# Fitting a minibinder to a Sphingomonas CAP domain

The surface we are covering belongs to a CAP domain-containing protein from Sphingomonas. It offers two exposed strand edges, a helix face with both greasy and charged patches, and several loops. Our 71-residue minibinder pairs a strand with each edge and lays a loop and a helix across the ground between them.

The target: MLARSARDWARYLARTGKFEHSPDSPWWSGPEGENLWAGTVNYYQPEAMVGLWASEKRAYKAGVFPNNSRTGRVEDVGHYTQLIWEKTGAVGCALERGRNEDFLVCRYTQAGNVLGERPI

The starting binder: MEPPPVRMLASRPDGVRSEEKIVRDAEPLGADEIDDPKLRLLYRAAASLPPGAELEVIISLPSEARAEIRQ

Backbone model:
Amino acid sequence: MLARSARDWARYLARTGKFEHSPDSPWWSGPEGENLWAGTVNYYQPEAMVGLWASEKRAYKAGVFPNNSRTGRVEDVGHYTQLIWEKTGAVGCALERGRNEDFLVCRYTQAGNVLGERPI
Amino acid sequence: MEPPPVRMLASRPDGVRSEEKIVRDAEPLGADEIDDPKLRLLYRAAASLPPGAELEVIISLPSEARAEIRQ
Repeated sequence: MLARSARDWARYLARTGKFEHSPDSPWWSGPEGENLWAGTVNYYQPEAMVGLWASEKRAYKAGVFPNNSRTGRVEDVGHYTQLIWEKTGAVGCALERGRNEDFLVCRYTQAGNVLGERPI
Repeated sequence: MEPPPVRMLASRPDGVRSEEKIVRDAEPLGADEIDDPKLRLLYRAAASLPPGAELEVIISLPSEARAEIRQ
């Protein structure tokens, strides 16, 4: 379910070249977290894609979301906070190759990045 | 030759649209720098993820967490 929804969106991004979160219209399974990655086709290995999301650990501080960034900007840690979110029990991902970019989409249930909750 | 830039977006459940993050100089976190066991499992499973494949990770039972790649 998660991996299929991630694949459907990654195929859309690859087909269109757009870079945007999936719409909220498929709420049949409830809200899902989503991390997106795009970069030059065939340049980055998939573990490096995950590693770049995870590199936000370097700015991360423990606390109540969204107050988890040493920089004061939640955008600097928001991929990492989803990656480590304790309540998230499942992740589905897909990698699709577009014309110019590879796209990695990961979707998460239970969704993380909830205002007023701690990632851990 | 400089690595090409990367674009990243993360969702927020409050409906606020994320701004696109452009990454130029960040070094990926390596496997030996990952101390979260869920993230380590995802990182290792991603290493075998070819284009067009799906990856599913179940982490609701941490002692029995597992990953599956499907074509």

Nothing here is measured at the bench: every structure and every change in binding is a model's prediction. Mutations are always in the binder, and each variant is built on, and compared with, the best design so far, the current lead.

## Leu9 to Arg, Pro13 to Leu, Ile59 to Val

Leu9, in the first strand, rests on the target's Phe19, Glu20, His21 and Leu36. Pro13 lies against the target loop around Asn113, and Ile59, in the third strand, pairs with target Gly89.

With these mutations, binding is predicted to go up, and this becomes the current lead. Arg9 keeps most of the packing and adds a hydrogen bond to the backbone of target Phe19. Leu13, with the amide hydrogen that proline lacks, makes backbone bonds to target Asn113 and Leu115, while Val59 keeps its pairing. The added bonds may explain the gain, though we cannot credit any one mutation.

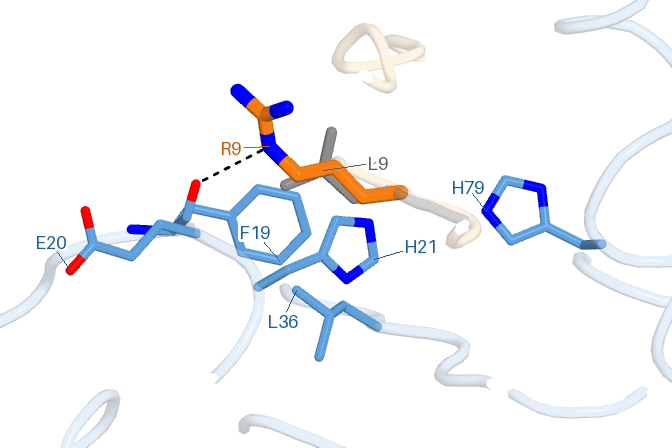
Leu9 to Arg near target Phe19, His21 and Leu36, with the old side chain gray, the new one orange and target residues blue. In every panel, a dashed line is a polar contact in that particular model; the text goes by what most predictions agree on, which may be fewer bonds.

## Arg12 to Ala, Leu39 to Ala

Arg12, in a loop, only grazes the target around Phe65 and Glu75. Leu39, in the helix, leans on target Leu83.

Carrying both alanines, the binder is expected to attach more firmly, so they join the current lead. Ala12 and nearby Val16 now settle on target Phe65, while Ala39 makes little contact. Shedding bulk may let the binder sit closer, at either site or both.

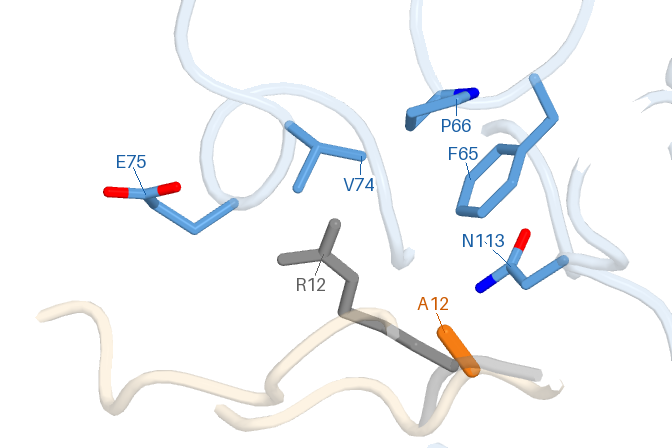
Arg12 to Ala near target Phe65, Pro66 and Glu75.

## Ala10 to Gly, Glu54 to Trp

Ala10, in the first strand, nestles against target Gly78 and His79. Glu54, in the third, forms salt bridges with target Arg4 and Arg7.

Here, predicted binding goes down. Gly10 gains a backbone bond to target His21 but loses its packing, and Trp54 reaches target Ala94 at the price of the salt bridges. Either loss could be responsible.

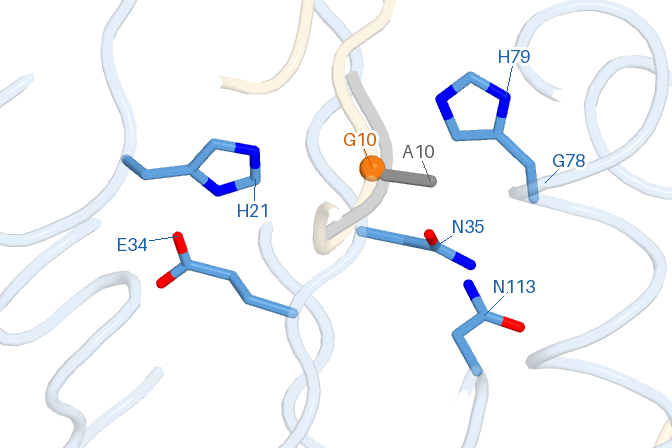
Ala10 to Gly near target His21, Gly78 and His79.

## Glu33 to Gln, Leu42 to Glu, Ala47 to Leu

Glu33 bonds through its backbone to target Lys57. In the helix, Leu42 sits on target Val50 and Cys93, and Ala47 on target Glu47.

This variant is predicted to leave the binder much less able to bind. Gln33 loses contact, and Leu47 finds no new partner. Glu42 hydrogen-bonds to target Tyr108, but putting a charge in this greasy patch is probably expensive.

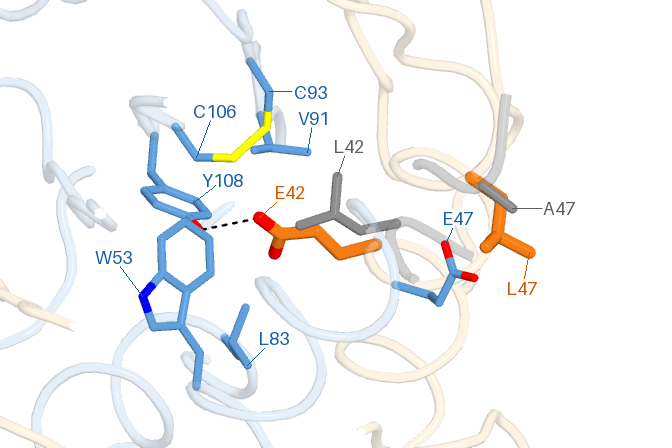
Leu42 to Glu and Ala47 to Leu, with target Glu47, Cys93 and Tyr108.

## Ala26 to Val, Lys38 to Asn, Leu42 to Ile

Ala26 touches target Leu52. Lys38, in the helix, reaches target Thr88 and the backbone of Trp85, and Leu42 covers target Val50 and Cys93.

The modelled effect on the binder's hold: looser. Val26 keeps its contact, and Ile42 trades target Cys93 for Val91. Asn38 loses both of lysine's partners, perhaps because it is too short.

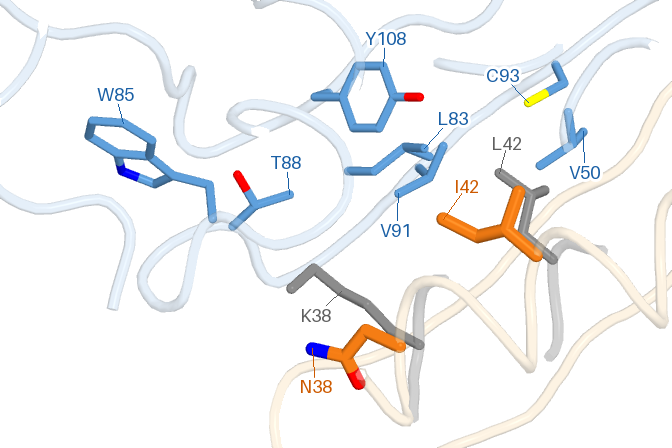
Leu42 to Ile and Lys38 to Asn, with target Val50, Trp85, Thr88 and Cys93.

## Arg7 to Tyr, Leu49 to Lys, Glu56 to Ile

The binder's Arg7, in the first strand, lies on target Phe19 and Ala38 and forms a salt bridge with Glu101. Leu49, in a loop, meets target Leu95, while the binder's Glu56 hardly touches anything.

If we make these mutations, binding is expected to fall. Tyr7 keeps the strand pairing but not the salt bridge, Lys49 slips off target Leu95, and Ile56 stays peripheral. Both lost contacts plausibly matter.

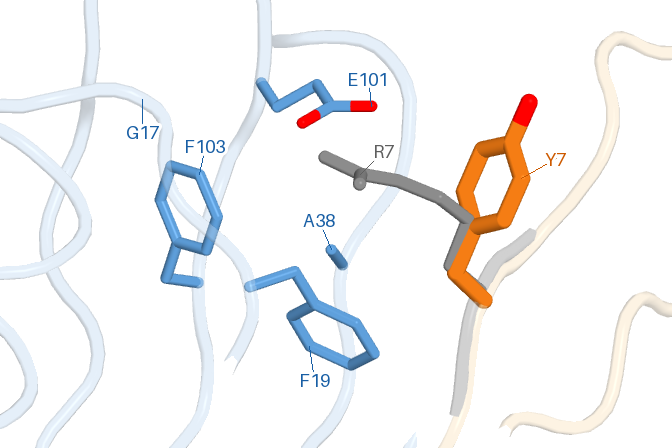
Arg7 to Tyr near target Phe19, Ala38 and Glu101.

## Glu19 to Arg

Glu19, in a loop, sits close to the like charge of target Glu75.

Carrying arginine, the binder is predicted to attach less firmly. Arg19 touches that glutamate without forming a salt bridge, and the binder's Val16 and Val23 lose their packing on target Phe65 and Leu52. Reversing an awkward-looking charge may have disturbed the neighbors.

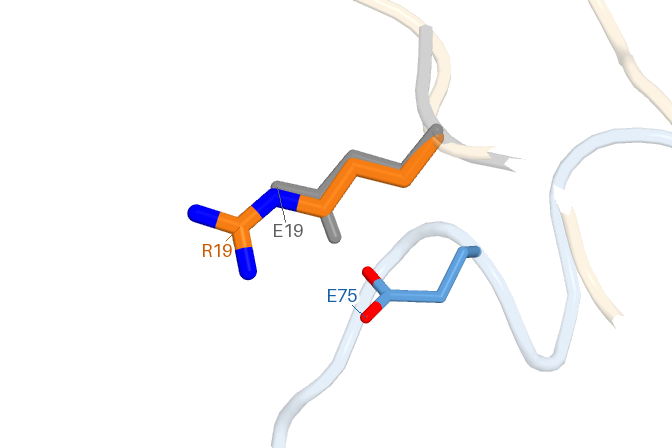
Glu19 to Arg beside target Glu75.

## Asp36 to Met, Ala39 to Trp, Glu54 to Met

Asp36 rests on target Ile84, Ala39 brushes target Val50 and Leu83, and Glu54 pairs with target Arg4 and Arg7.

For this trio, computed binding drops sharply. Met36 keeps its contact, and Trp39 spreads over target Leu83, Thr88 and Val91, but Met54 cannot make salt bridges. Crowding at 39 and lost charge pairing at 54 are both suspects.

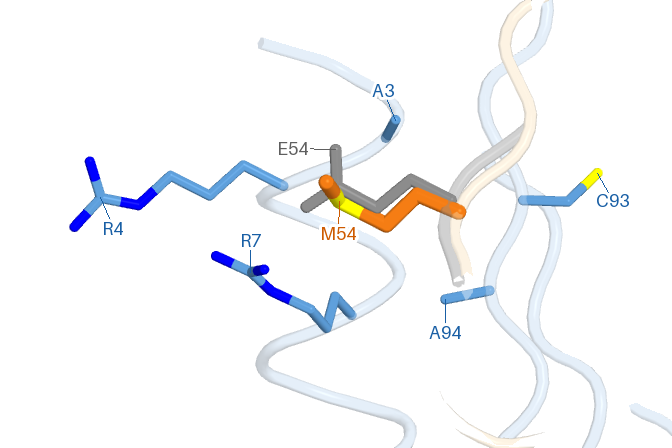
Glu54 to Met near target Ala3, Arg4 and Arg7.

## Val6 to Ile, Lys38 to Met, Leu42 to Ile

Val6 fits among target Trp37, Tyr44 and Leu52. Lys38 bonds to the backbone of target Trp85, and Leu42 lies on target Val50 and Cys93.

This variant is expected to bind far less well. Ile6 keeps the same partners, but nearby Pro4 loses target Tyr43 and Tyr44. Ile42 again shifts toward target Val91, and Met38 gains packing without the hydrogen bond. Added grease apparently does not offset these losses.

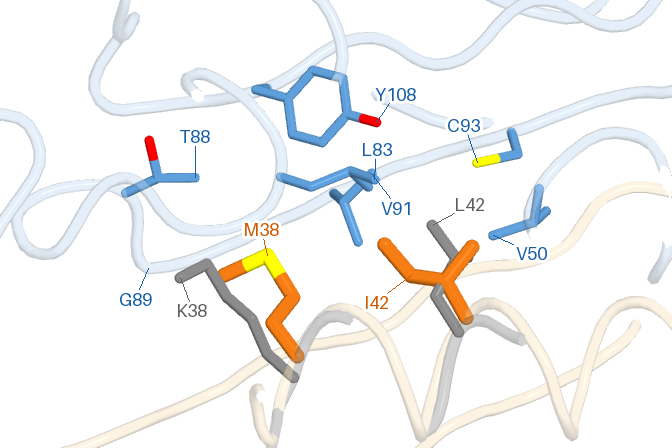
Lys38 to Met and Leu42 to Ile, with target Val50, Thr88, Val91 and Tyr108.

## Met8 to Ile, Glu19 to Arg, Gly52 to Asn

Met8 reaches among target Trp37, Leu52, Trp53 and His79. Glu19 neighbors target Glu75, and Gly52, in the third strand, pairs with target Leu95.

The predicted effect on the hold: looser. Asn52 adds bonds to target Arg7 and Arg97, but the shorter Ile8 no longer reaches target Leu52. Arg19, now scarcely in contact, was unfavorable alone and could account for the decline.

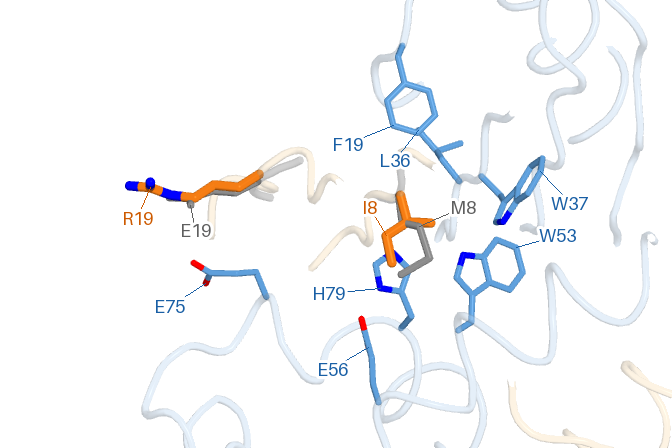
Met8 to Ile and Glu19 to Arg, with target Trp37, Trp53, Glu75 and His79.

## Arg7 to Leu, Ala53 to Ser, Val57 to Met

The binder's Arg7 bridges to target Glu101. In the third strand, Ala53 skims target Leu95 and Val57 pairs with target Val91.

If these go in, predicted binding falls a long way. Ser53 gains a backbone bond to target Leu95, and Met57 packs on target Val91. Like tyrosine, however, Leu7 forfeits the salt bridge and the packing on target Ala38, which may be the common cost.

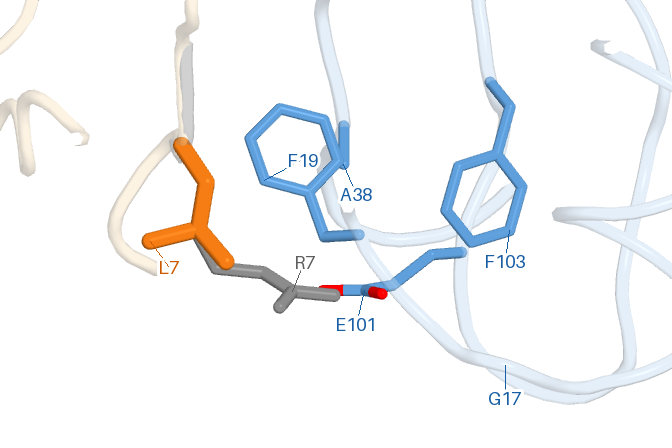
Arg7 to Leu near target Phe19, Ala38 and Glu101.

## Pro3 to Ile

Pro3, near the start of the chain, rests on target Tyr43.

With isoleucine, the binder is expected to attach about as firmly, and the current lead keeps its proline. Ile3 covers the same ring, suggesting that either nonpolar side chain will do.

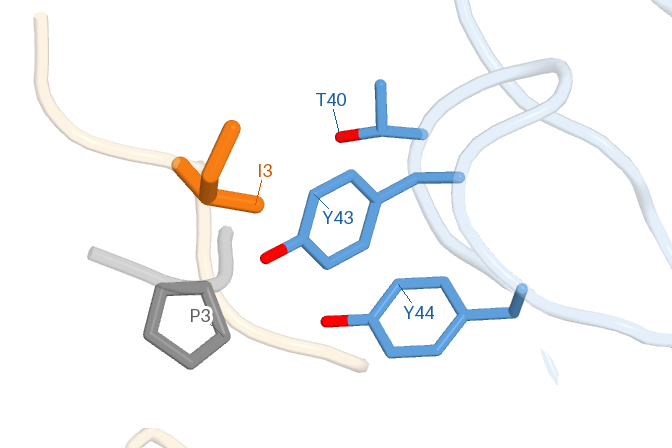
Pro3 to Ile near target Thr40, Tyr43 and Tyr44, with the old binder laid onto the new pose.

## Ala10 to Ser

Ala10 packs on target Gly78 and His79 and bonds to the latter through its backbone.

With this mutation, predicted binding goes up, and Ser10 enters the current lead. It adds a backbone bond to target His21, as glycine did, but also keeps the packing. Having both may be the advantage.

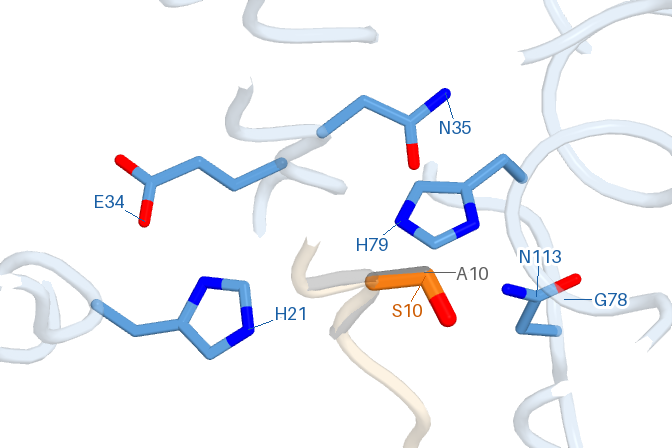
Ala10 to Ser near target His21, Gly78 and His79.

## Leu49 to Met

Leu49, just past the helix, lies against target Leu95.

The methionine variant is predicted to be much less able to bind. Met49 touches target Ala94 as well as Leu95, but the binder's Pro51 comes off target Leu95 and its Ala46 off target Glu47. Leucine's branched shape may hold this corner together, though the contacts hardly explain so large a fall.

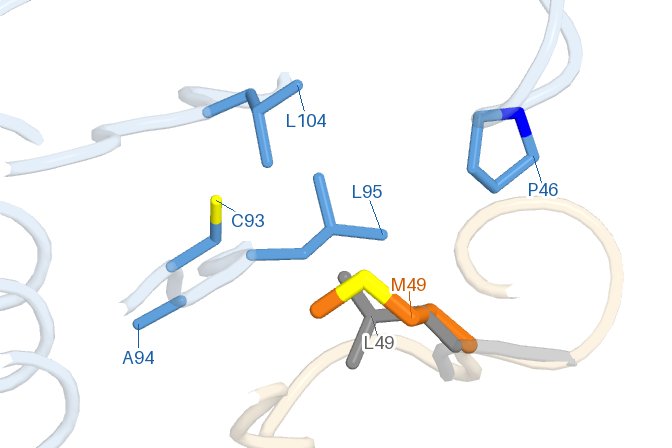
Leu49 to Met near target Pro46, Ala94 and Leu95.

## Glu27 to Arg, Leu49 to Met, Arg66 to Glu

Glu27 bonds through its backbone to target Arg58, Leu49 meets target Leu95, and Arg66 has no lasting target contact.

The expected effect on the hold: far looser. Arg27 brings a like charge up to target Arg58, Met49 leaves target Leu95, and Glu66 stays clear. Repulsion may contribute, but Met49 alone already gave a large drop.

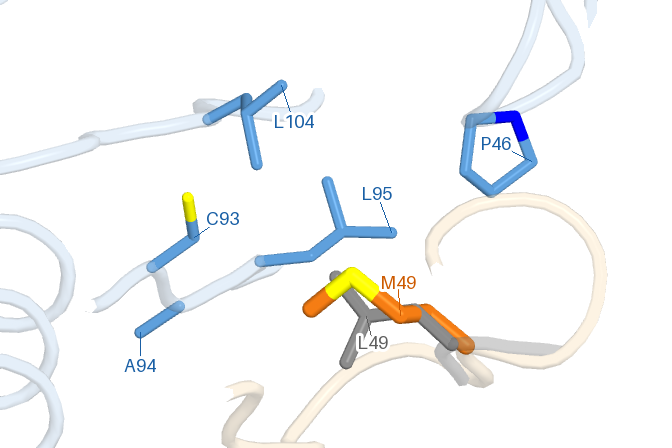
Leu49 to Met with target Pro46, Ala94 and Leu95.

## Lys21 to Tyr, Leu55 to Met, Glu56 to Thr

Lys21, in the second strand, forms a salt bridge with target Glu56 and touches Asp76. Leu55 pairs with target Cys93, and the binder's own Glu56 grazes target Val91.

If all three are applied, binding is predicted to drop steeply. Met55 adds packing on target Cys93, and Thr56 remains marginal. Tyr21 hydrogen-bonds to target Asp76 but gives up the salt bridge, probably a poor trade at this acidic spot.

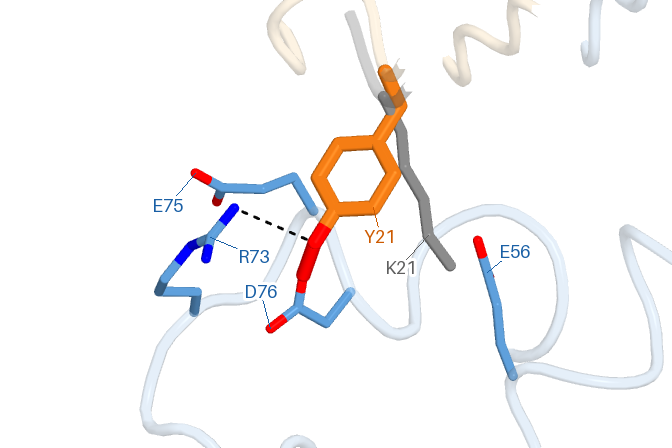
Lys21 to Tyr near target Glu56 and Asp76.

## Glu19 to Leu, Leu29 to Gln, Leu42 to Ile

Glu19 now just brushes target Glu75. Leu29, in the long loop, lies along target Ala54, Ser55 and Lys57, and Leu42 covers target Val50, Val91 and Cys93.

Carrying these, the binder is expected to attach far less firmly. Leu19 gains packing on target Val74 and Glu75, but Gln29 loses target Lys57, and Ile42 once more loses target Cys93. Poorer nonpolar fit is a possible cause.

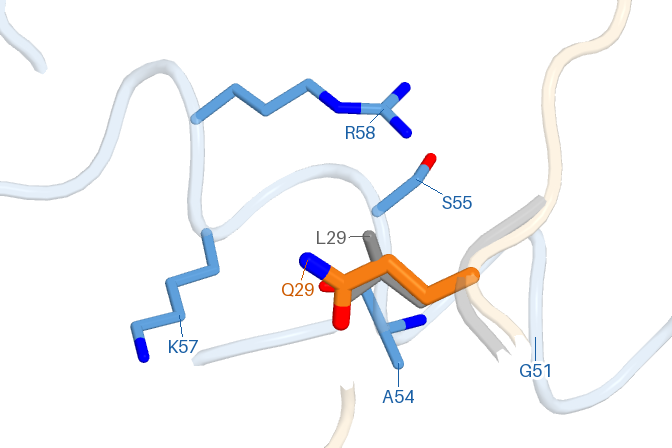
Leu29 to Gln near target Ala54, Ser55 and Lys57.

## Glu19 to Lys, Glu27 to Asp, Gly52 to Ala

Glu19 is at the fringe of target Glu75, while Glu27 and Gly52 bond through their backbones to target Arg58 and Leu95.

For this set, modelled binding goes far down. Yet Lys19 packs on target Glu75, Asp27 gains a salt bridge with target Arg58, and Ala52 adds a backbone bond to target Arg7. These contacts do not explain the result.

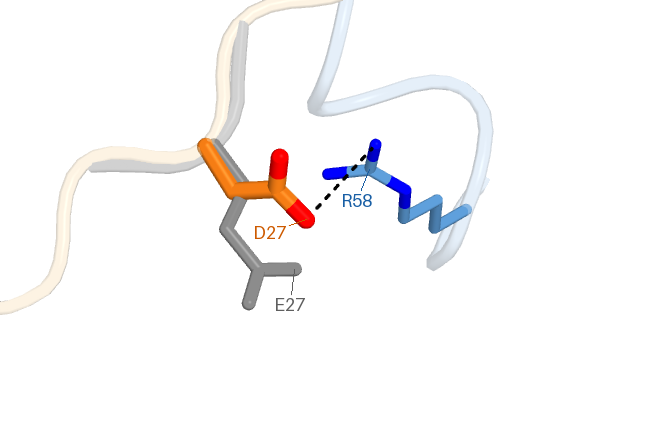
Glu27 to Asp beside target Arg58.

## Val16 to Ile, Ala39 to Ile

Val16 sits among target Phe65, Pro66 and Leu115, and Ala39 lightly touches target Val50 and Leu83.

This variant is predicted to be far less able to bind. Ile16 loses steady contact. Ile39 presses on target Ala54, Tyr80, Leu83 and Ile84, while the binder's Ile34 comes off target Ala54. Extra bulk at either position may spoil the fit.

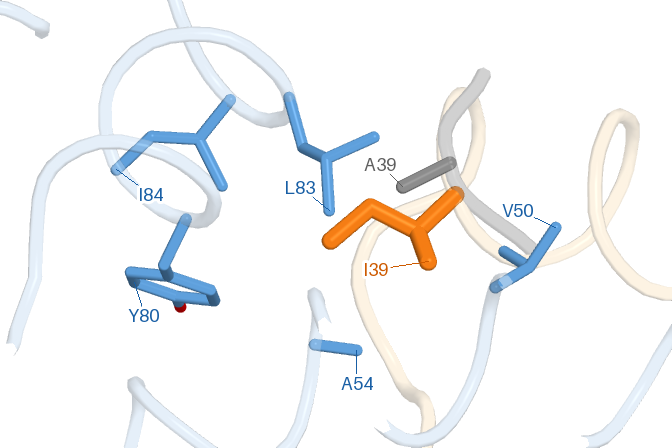
Ala39 to Ile near target Ala54, Tyr80, Leu83 and Ile84.

## What this target wants

The best design carries Leu9 to Arg, Ala10 to Ser, Arg12 to Ala, Pro13 to Leu, Leu39 to Ala and Ile59 to Val. It is predicted to bind far better than the start, with a confidently modelled interface.

Its sequence: MEPPPVRMRSSALDGVRSEEKIVRDAEPLGADEIDDPKARLLYRAAASLPPGAELEVIVSLPSEARAEIRQ

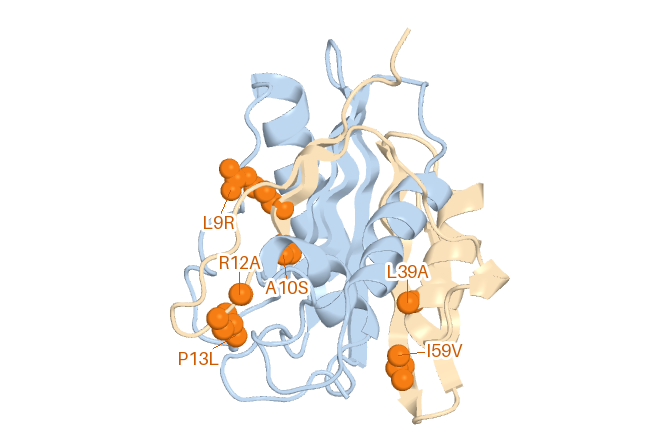
The final complex, with the target pale blue, the binder pale orange and side chains that differ from the start as orange spheres.

The predictions favor a binder that pairs with both strand edges, at target Glu34 to Ala38 and Gly89 to Leu95. Along the first, Val6 and Met8 fill the nonpolar patch by target Trp37, Arg9 reaches the backbone of target Phe19, and a small serine suits position 10. Ala12, Leu13 and Val16 fit the adjoining target loops. Elsewhere, leucines are favored at binder positions 29, 42 and 49, with little bulk at 39, while position 3 tolerates proline or isoleucine.

They also favor keeping the binder's Arg7, Lys21 and Glu54 opposite the target's Glu101, Glu56 and its Arg4 and Arg7 pair, with Lys38 reaching the target backbone near Trp85. Most of these preferences come from combined mutations and remain tentative.

The clearest things to avoid, each tested alone, are methionine at 49 and arginine at 19. Beyond those, the predictions argue against burying a charge at 42, or giving up a salt bridge for a hydrophobic side chain that merely touches more of the target.